# Reshaping a nanobody against a DUF2218 domain-containing protein

Our target was a DUF2218 domain-containing protein from Gammaproteobacteria: MIATTTVKTATPSKYINRLCKHFAHKVTVQYDDNQGEVIFNVGKGLIAKMADGLIMTAEADTQENLATVIEIMDRHFVRVAWQEELTLSWTKPSV

Our starting binder was this nanobody: EVQLVESGGGVVQPGGSLRLSCAASGFTVRDYLMSWVRQAPGKGPEWVSSIIRGSGFTLYADSVKGRFTISRDNSKNTLYLQMNSLRPEDTALYYCAKEDIENYGLARYSSQGTLVTVSS

Predicted complex (target, then binder):
Amino acid sequence: MIATTTVKTATPSKYINRLCKHFAHKVTVQYDDNQGEVIFNVGKGLIAKMADGLIMTAEADTQENLATVIEIMDRHFVRVAWQEELTLSWTKPSV
Amino acid sequence: EVQLVESGGGVVQPGGSLRLSCAASGFTVRDYLMSWVRQAPGKGPEWVSSIIRGSGFTLYADSVKGRFTISRDNSKNTLYLQMNSLRPEDTALYYCAKEDIENYGLARYSSQGTLVTVSS
Repeated sequence: MIATTTVKTATPSKYINRLCKHFAHKVTVQYDDNQGEVIFNVGKGLIAKMADGLIMTAEADTQENLATVIEIMDRHFVRVAWQEELTLSWTKPSV
Repeated sequence: EVQLVESGGGVVQPGGSLRLSCAASGFTVRDYLMSWVRQAPGKGPEWVSSIIRGSGFTLYADSVKGRFTISRDNSKNTLYLQMNSLRPEDTALYYCAKEDIENYGLARYSSQGTLVTVSS
């Protein structure tokens, strides 16, 4: 099960690095300037560069765990990107 | 002090509707992942629905999807569960939960619960 959100930004690598550096204190993370993967007990989070910004993906085996991964990613991204005063819009893929 | 107080439970016929309310104090509902959980007689707890902080993105258990709607009113600091097309298997104690993310696991504070009985 997955949910995604996209963020328009001129500085995607800045936020990838901030977010992943924060998570690396507590959980398994692999990342570079273009993408990151964060492994939680309940699922995983992905953040990656795209044409006009970045995309974040939450992935889990259950809807309840998916809600948890979304909350973790949303809360921490908004904190590291506080100057942009964002509200993220998550979507689940059709089908 | 964190408090959650539910209301809106009762007895309803199959096909009927109820709206549950969960009034919160001691914290701001908009700032937390909030959930509804139910426990049917003789069964363990079953997660029903969650609403994500800020954006208000919602998730539902497959058993209630399309029939139940979670929402919140930030001006009243209150969480809601609108339950439509109720079935006998929806009979349960319903409670709301404030979810915190501690060590990237959930720390849950739950209310006492309100009983919903769906029967003829």

The site was largely helical. The target's stretch from Gln63 to Arg79 mixed nonpolar Ala67 and Ile70 with charged Glu71, Asp74 and Arg75, and was flanked by its His22 to Val27 region and a loop from Thr87 to Lys92. Numbering runs sequentially along each chain and follows no antibody scheme.

Every structure and binding effect here was computed, so experiments might tell a different story. Each variant was built on the best design so far, which I'll call the template.

## G54Y and Y104I

The G54Y, Y104I variant, modelled with the target, was seemingly a stronger binder and became the template. The binder's Gly54 had no steady partner, whereas Tyr54 reached target Thr87. Binder Ile104 still lay against the target's Phe23, Lys26 and Val27, but gave up the tyrosine's hydrogen bond to His22 and its contacts with Phe40, Ile72 and His76. Since the substitutions came together, neither can take the credit.

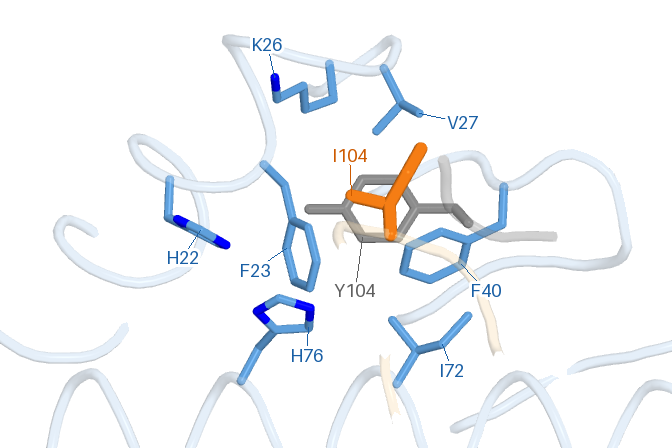
Y104I, with the old side chain gray, the new one orange, and target residues including His22, Phe23, Lys26 and Val27 blue. In every panel, a dashed line is a polar contact in that particular model; the text counts only contacts that most of the models share.

## R53D and G105M

Carrying R53D and G105M, the binder was predicted to be severely impaired, and could not be placed reliably. Its Arg53 had formed a salt bridge with target Asp74, which an aspartate might repel. Its Gly105 had only grazed target Ile72, though a methionine there might also cause crowding.

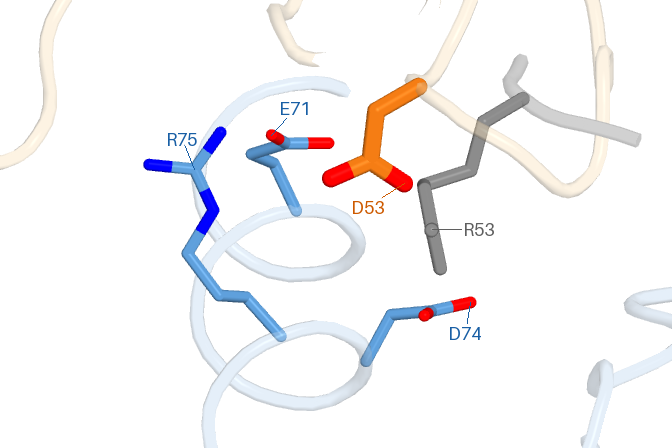
R53D beside the target's Glu71, Asp74 and Arg75.

## F57Q and L59Q

The predicted effect of F57Q with L59Q was strongly negative, leaving no trustworthy complex. Binder Phe57 had covered the target's Ala3, Ile70 and Lys92, and binder Leu59 the target's Gln63 and Ala67. Polar amides plausibly suited these carbon-rich surfaces poorly.

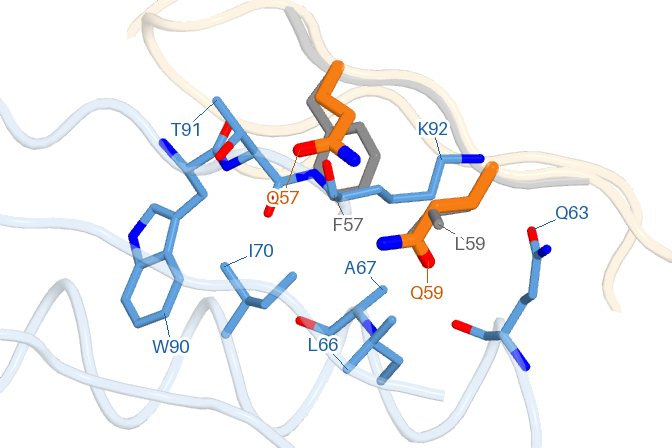
F57Q and L59Q laid onto the template's pose, near target Gln63, Ala67, Ile70 and Lys92.

## L33R

Modelling L33R suggested far poorer binding, with no dependable arrangement. Binder Leu33 had rested on the target's Ala67 and Glu71. You might expect arginine to pair with that glutamate, but perhaps it was too long and polar for the space.

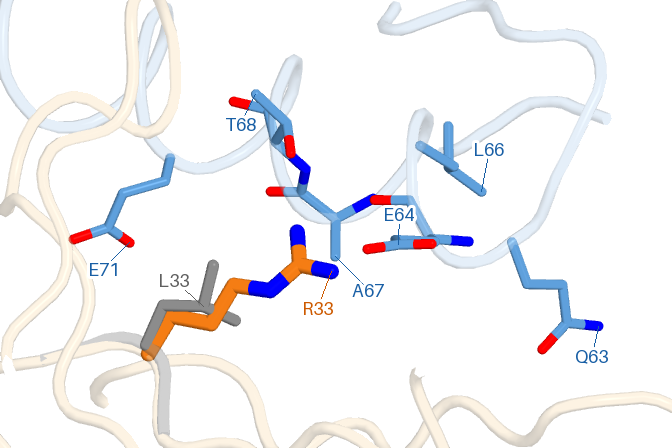
L33R superimposed on the template's pose, with target Ala67, Thr68 and Glu71.

## L33V and F57M

The L33V, F57M variant was modelled as a much weaker binder. Its shorter Val33 kept target Glu71 but lost Ala67. Its Met57 met the target's Thr91 and Lys92, leaving Ala3 and Ile70. Either substitution could have loosened the fit against the helix.

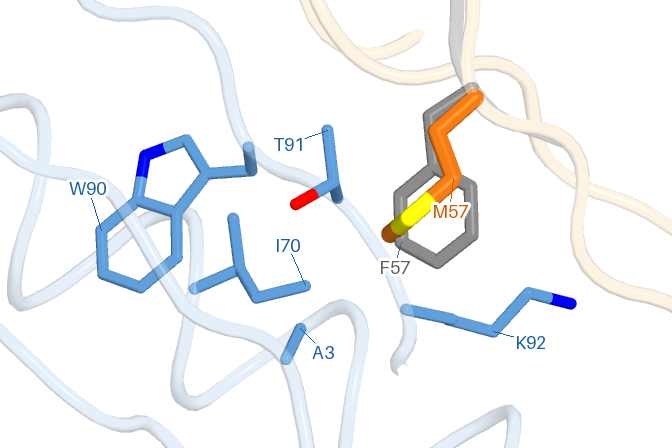
F57M among the target's Ala3, Ile70, Thr91 and Lys92.

## S55D and L59I

With S55D and L59I, predicted binding fell far below the template's, and the binder's position became uncertain. Its Ser55 had touched target Ser89, and its Leu59 target Gln63 and Ala67. The added charge or isoleucine's branching near the backbone might have been responsible.

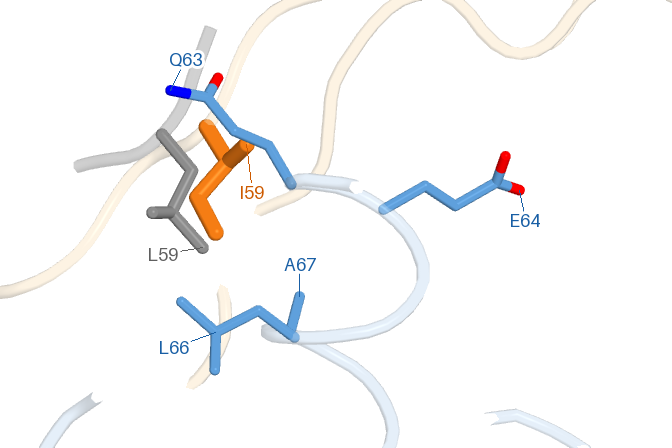
L59I near the target's Gln63, Glu64, Leu66 and Ala67.

## L59N

The computed effect of L59N was sharply negative, and no convincing complex emerged. This time binder position 59 changed alone. Asparagine is roughly leucine's shape but polar, suggesting that the surface at target Gln63 and Ala67 preferred a nonpolar partner.

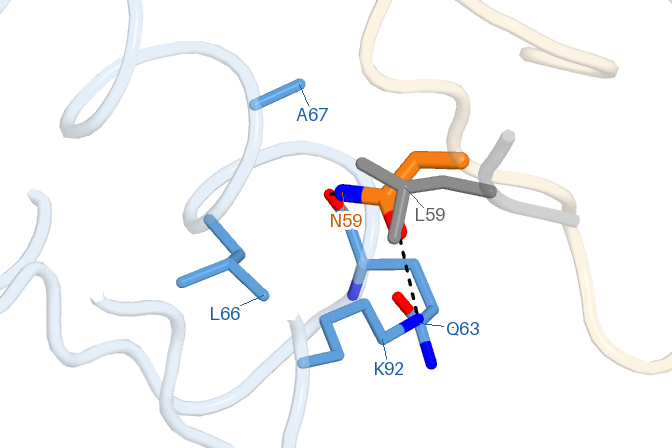
L59N with target Gln63, Leu66, Ala67 and Lys92.

## R53M

Calculations on R53M pointed to much poorer binding, without a reliable placement. Binder Arg53 had lain along the target's Asp74 and Arg75. Methionine kept a long chain but removed the charge, so the salt bridge to Asp74 probably outweighed any repulsion from Arg75.

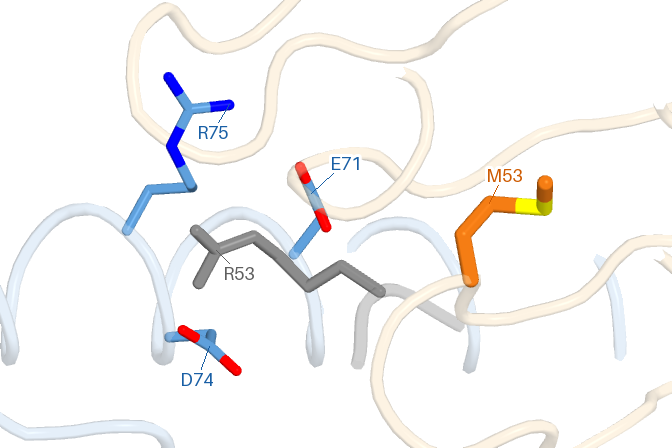
R53M laid onto the template's pose, beside target Glu71, Asp74 and Arg75.

## T58D and I101N

The T58D, I101N variant looked far weaker in the model, its orientation unresolved. Binder Thr58 had no lasting target contact, while binder Ile101 had nestled against the target's Glu71, Arg75 and His76. Losing that packing seems the likelier cause, although the new charge cannot be excluded.

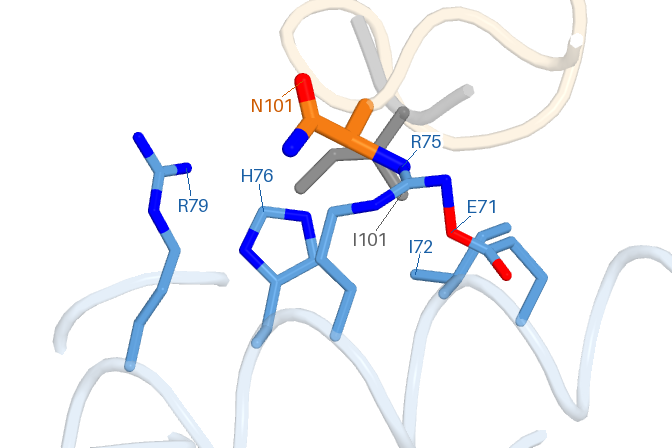
I101N among the target's Glu71, Ile72, Arg75 and His76.

## Y54S

Carrying Y54S, the binder was greatly impaired in predicted binding and found no clear position. Its Tyr54 had leaned on target Thr87, which serine may have been too short to reach. The starting design had managed with glycine here, but it still had Tyr104.

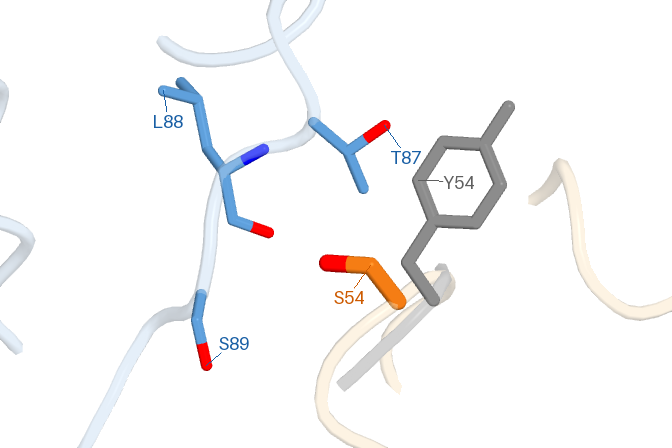
Y54S overlaid on the template's pose, by target Thr87, Leu88 and Ser89.

## Y54R and N103G

The predicted effect of Y54R with N103G was negative. Binder Arg54 still reached target Thr87, and binder Gly103 kept the backbone hydrogen bond to target His76, so the local contacts explained little. Farther away, the binder's Leu59 shifted from target Gln63 to Leu66, and its Tyr60 lost a backbone hydrogen bond to that glutamine.

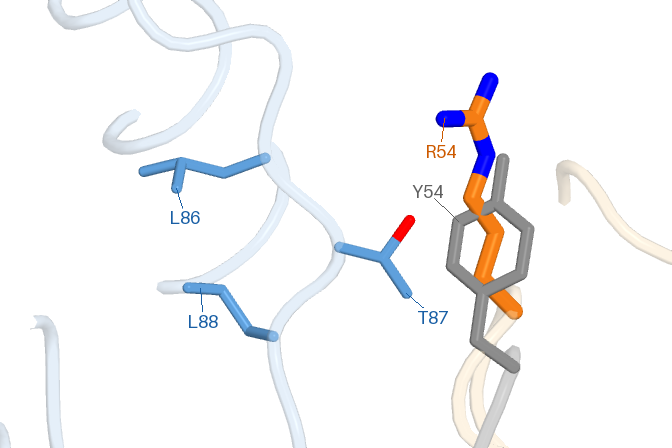
Y54R alongside the target's Leu86, Thr87 and Leu88.

## Y54T

Modelling Y54T indicated far poorer binding, with no credible complex. Like serine, threonine is short and polar. On this template, then, binder position 54 seemed to need enough length to meet target Thr87.

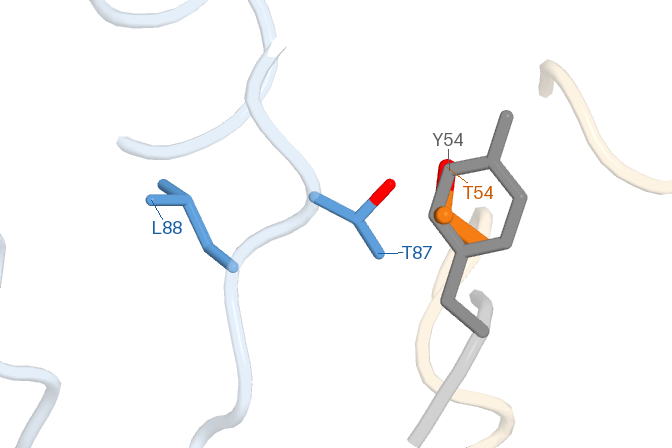
Y54T next to target Thr87 and Leu88.

## E102T and N103D

The E102T, N103D variant was modelled as a stronger binder and became the template. Binder Thr102 made a backbone hydrogen bond to target His76, where Glu102 had made no steady contact. Binder Asp103 kept the asparagine's backbone bond to that histidine, added another to target His22, and formed a salt bridge with target Lys26. Charge pairing is an attractive explanation, but neither substitution was tried alone.

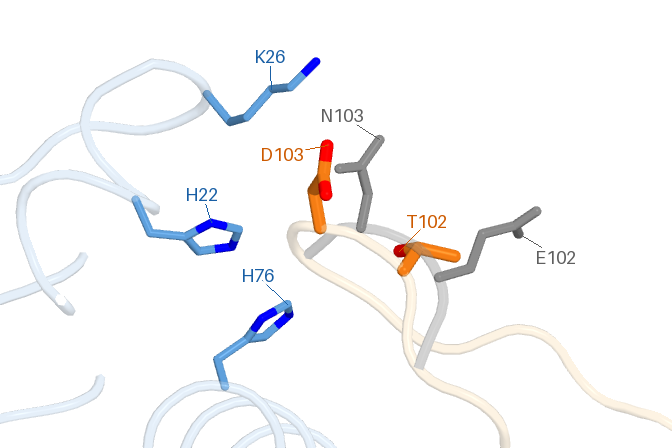
N103D and E102T with the target's His22, Lys26 and His76.

## R53W and I101Q

With R53W and I101Q, the binder was predicted to be badly impaired. Its Trp53 spread across the target's Glu71, Asp74, Arg75 and Val78, exchanging the Asp74 salt bridge for a hydrogen bond. Its Gln101 hydrogen-bonded to target Arg75 and His76 but left Glu71 and Arg79. The new bonds apparently could not make up for the lost charge pair or nonpolar packing.

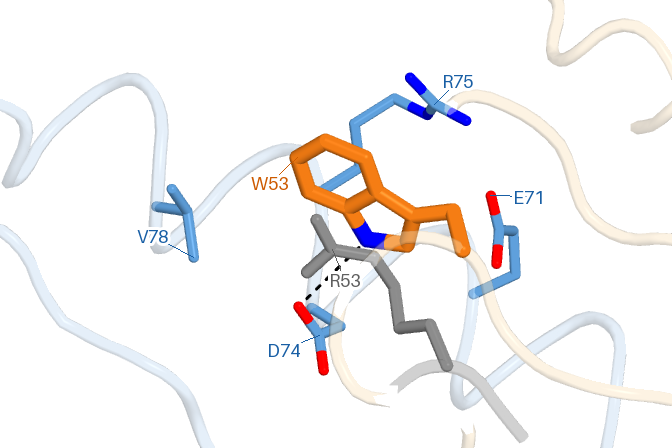
R53W against target Glu71, Asp74, Arg75 and Val78.

## L59H and D103T

The computed effect of L59H with D103T was heavily negative, and the binding geometry was left in doubt. The binder lost both the leucine facing target Gln63 and Ala67 and the carboxylate paired with target Lys26. Either loss might have been enough.

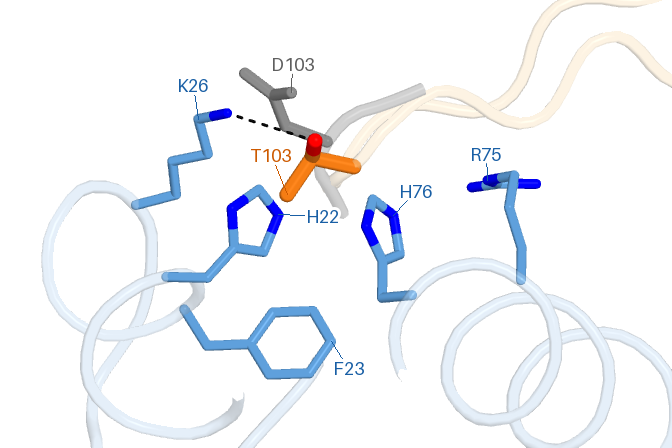
D103T near the target's His22, Phe23, Lys26 and His76.

## F57L

Calculations on F57L suggested better binding, and this variant became the template. Binder Leu57 kept target Lys92 and exchanged the phenylalanine's contacts with target Ala3 and Ile70 for Trp90. This gain belonged to a single substitution, perhaps because a compact, branched hydrophobe fitted the target's loop better than a flat ring.

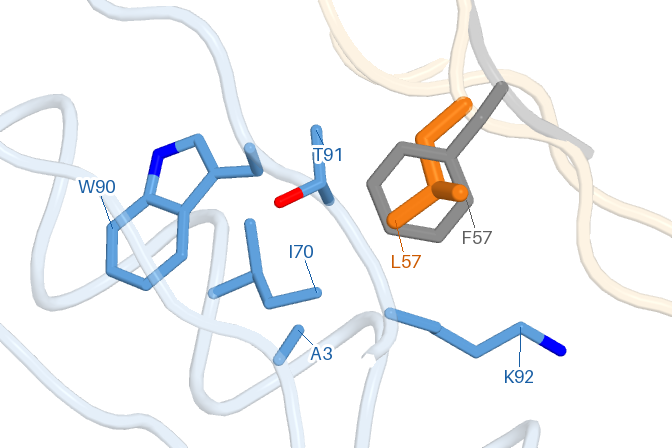
F57L amid target Ala3, Ile70, Trp90 and Lys92.

## D103F and G105P

The D103F, G105P variant was predicted to be a far weaker binder. Its Phe103 touched the target's Phe23, Lys26, Ile72 and His76, but the Lys26 salt bridge vanished, as did the backbone bonds from binder positions 102 and 103 to target His76. Binder Pro105 lost the glycine's slight contact with target Ile72 and may have distorted the loop.

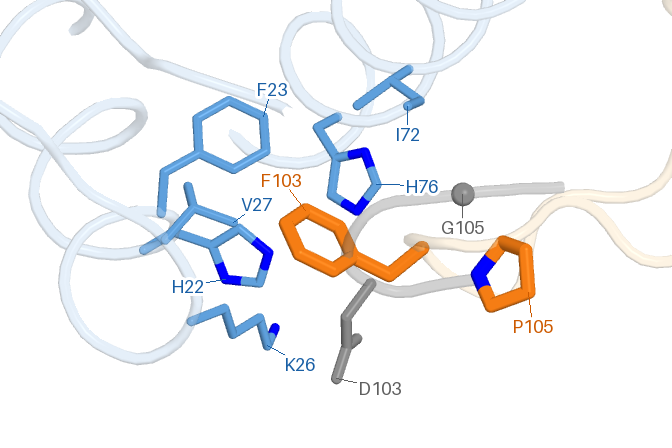
D103F and G105P with target Phe23, Lys26, Ile72 and His76.

## G54Y, F57L, E102T, N103D and Y104I together

The best design carried these substitutions, had a confidently modelled interface, and was predicted to bind far better than the start.

Here is its sequence: EVQLVESGGGVVQPGGSLRLSCAASGFTVRDYLMSWVRQAPGKGPEWVSSIIRYSGLTLYADSVKGRFTISRDNSKNTLYLQMNSLRPEDTALYYCAKEDITDIGLARYSSQGTLVTVSS

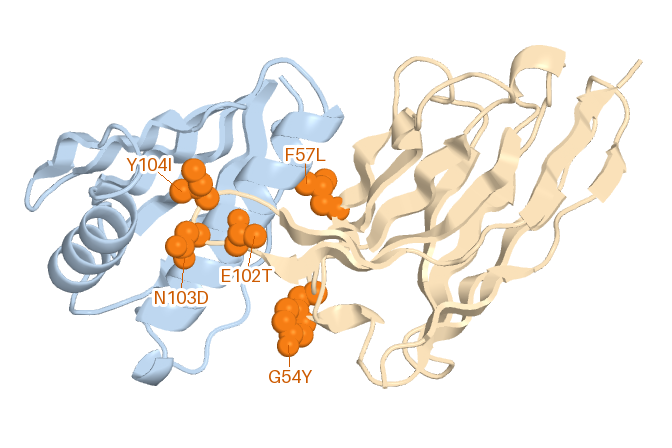
The whole final complex, with the target pale blue, the binder pale orange, and side chains that differ from the start as orange spheres.

So what did this target want? Along its helical face, the predictions favored nonpolar binder side chains: Leu33 and Leu59 around target Ala67, and Ile101 against target Glu71, Arg75 and His76. They also favored a positive binder Arg53 opposite target Asp74.

At the target's loop, they preferred a large Tyr54 on the binder to reach Thr87, and a compact binder Leu57 to meet Trp90 and Lys92. On the other flank, they favored binder Thr102 and Asp103, with backbone bonds to target His76 and a negative charge facing target Lys26. Binder Ile104 sat on target Lys26 and Val27, though its own contribution was never isolated.

The predictions argued against polar replacements for the binder's Leu33 and Leu59, short side chains at its position 54, and giving up either salt bridge, although the evidence at position 103 came only from paired substitutions. Even variants with broad new aromatic contacts fared poorly in the model when one of those charge pairs was lost.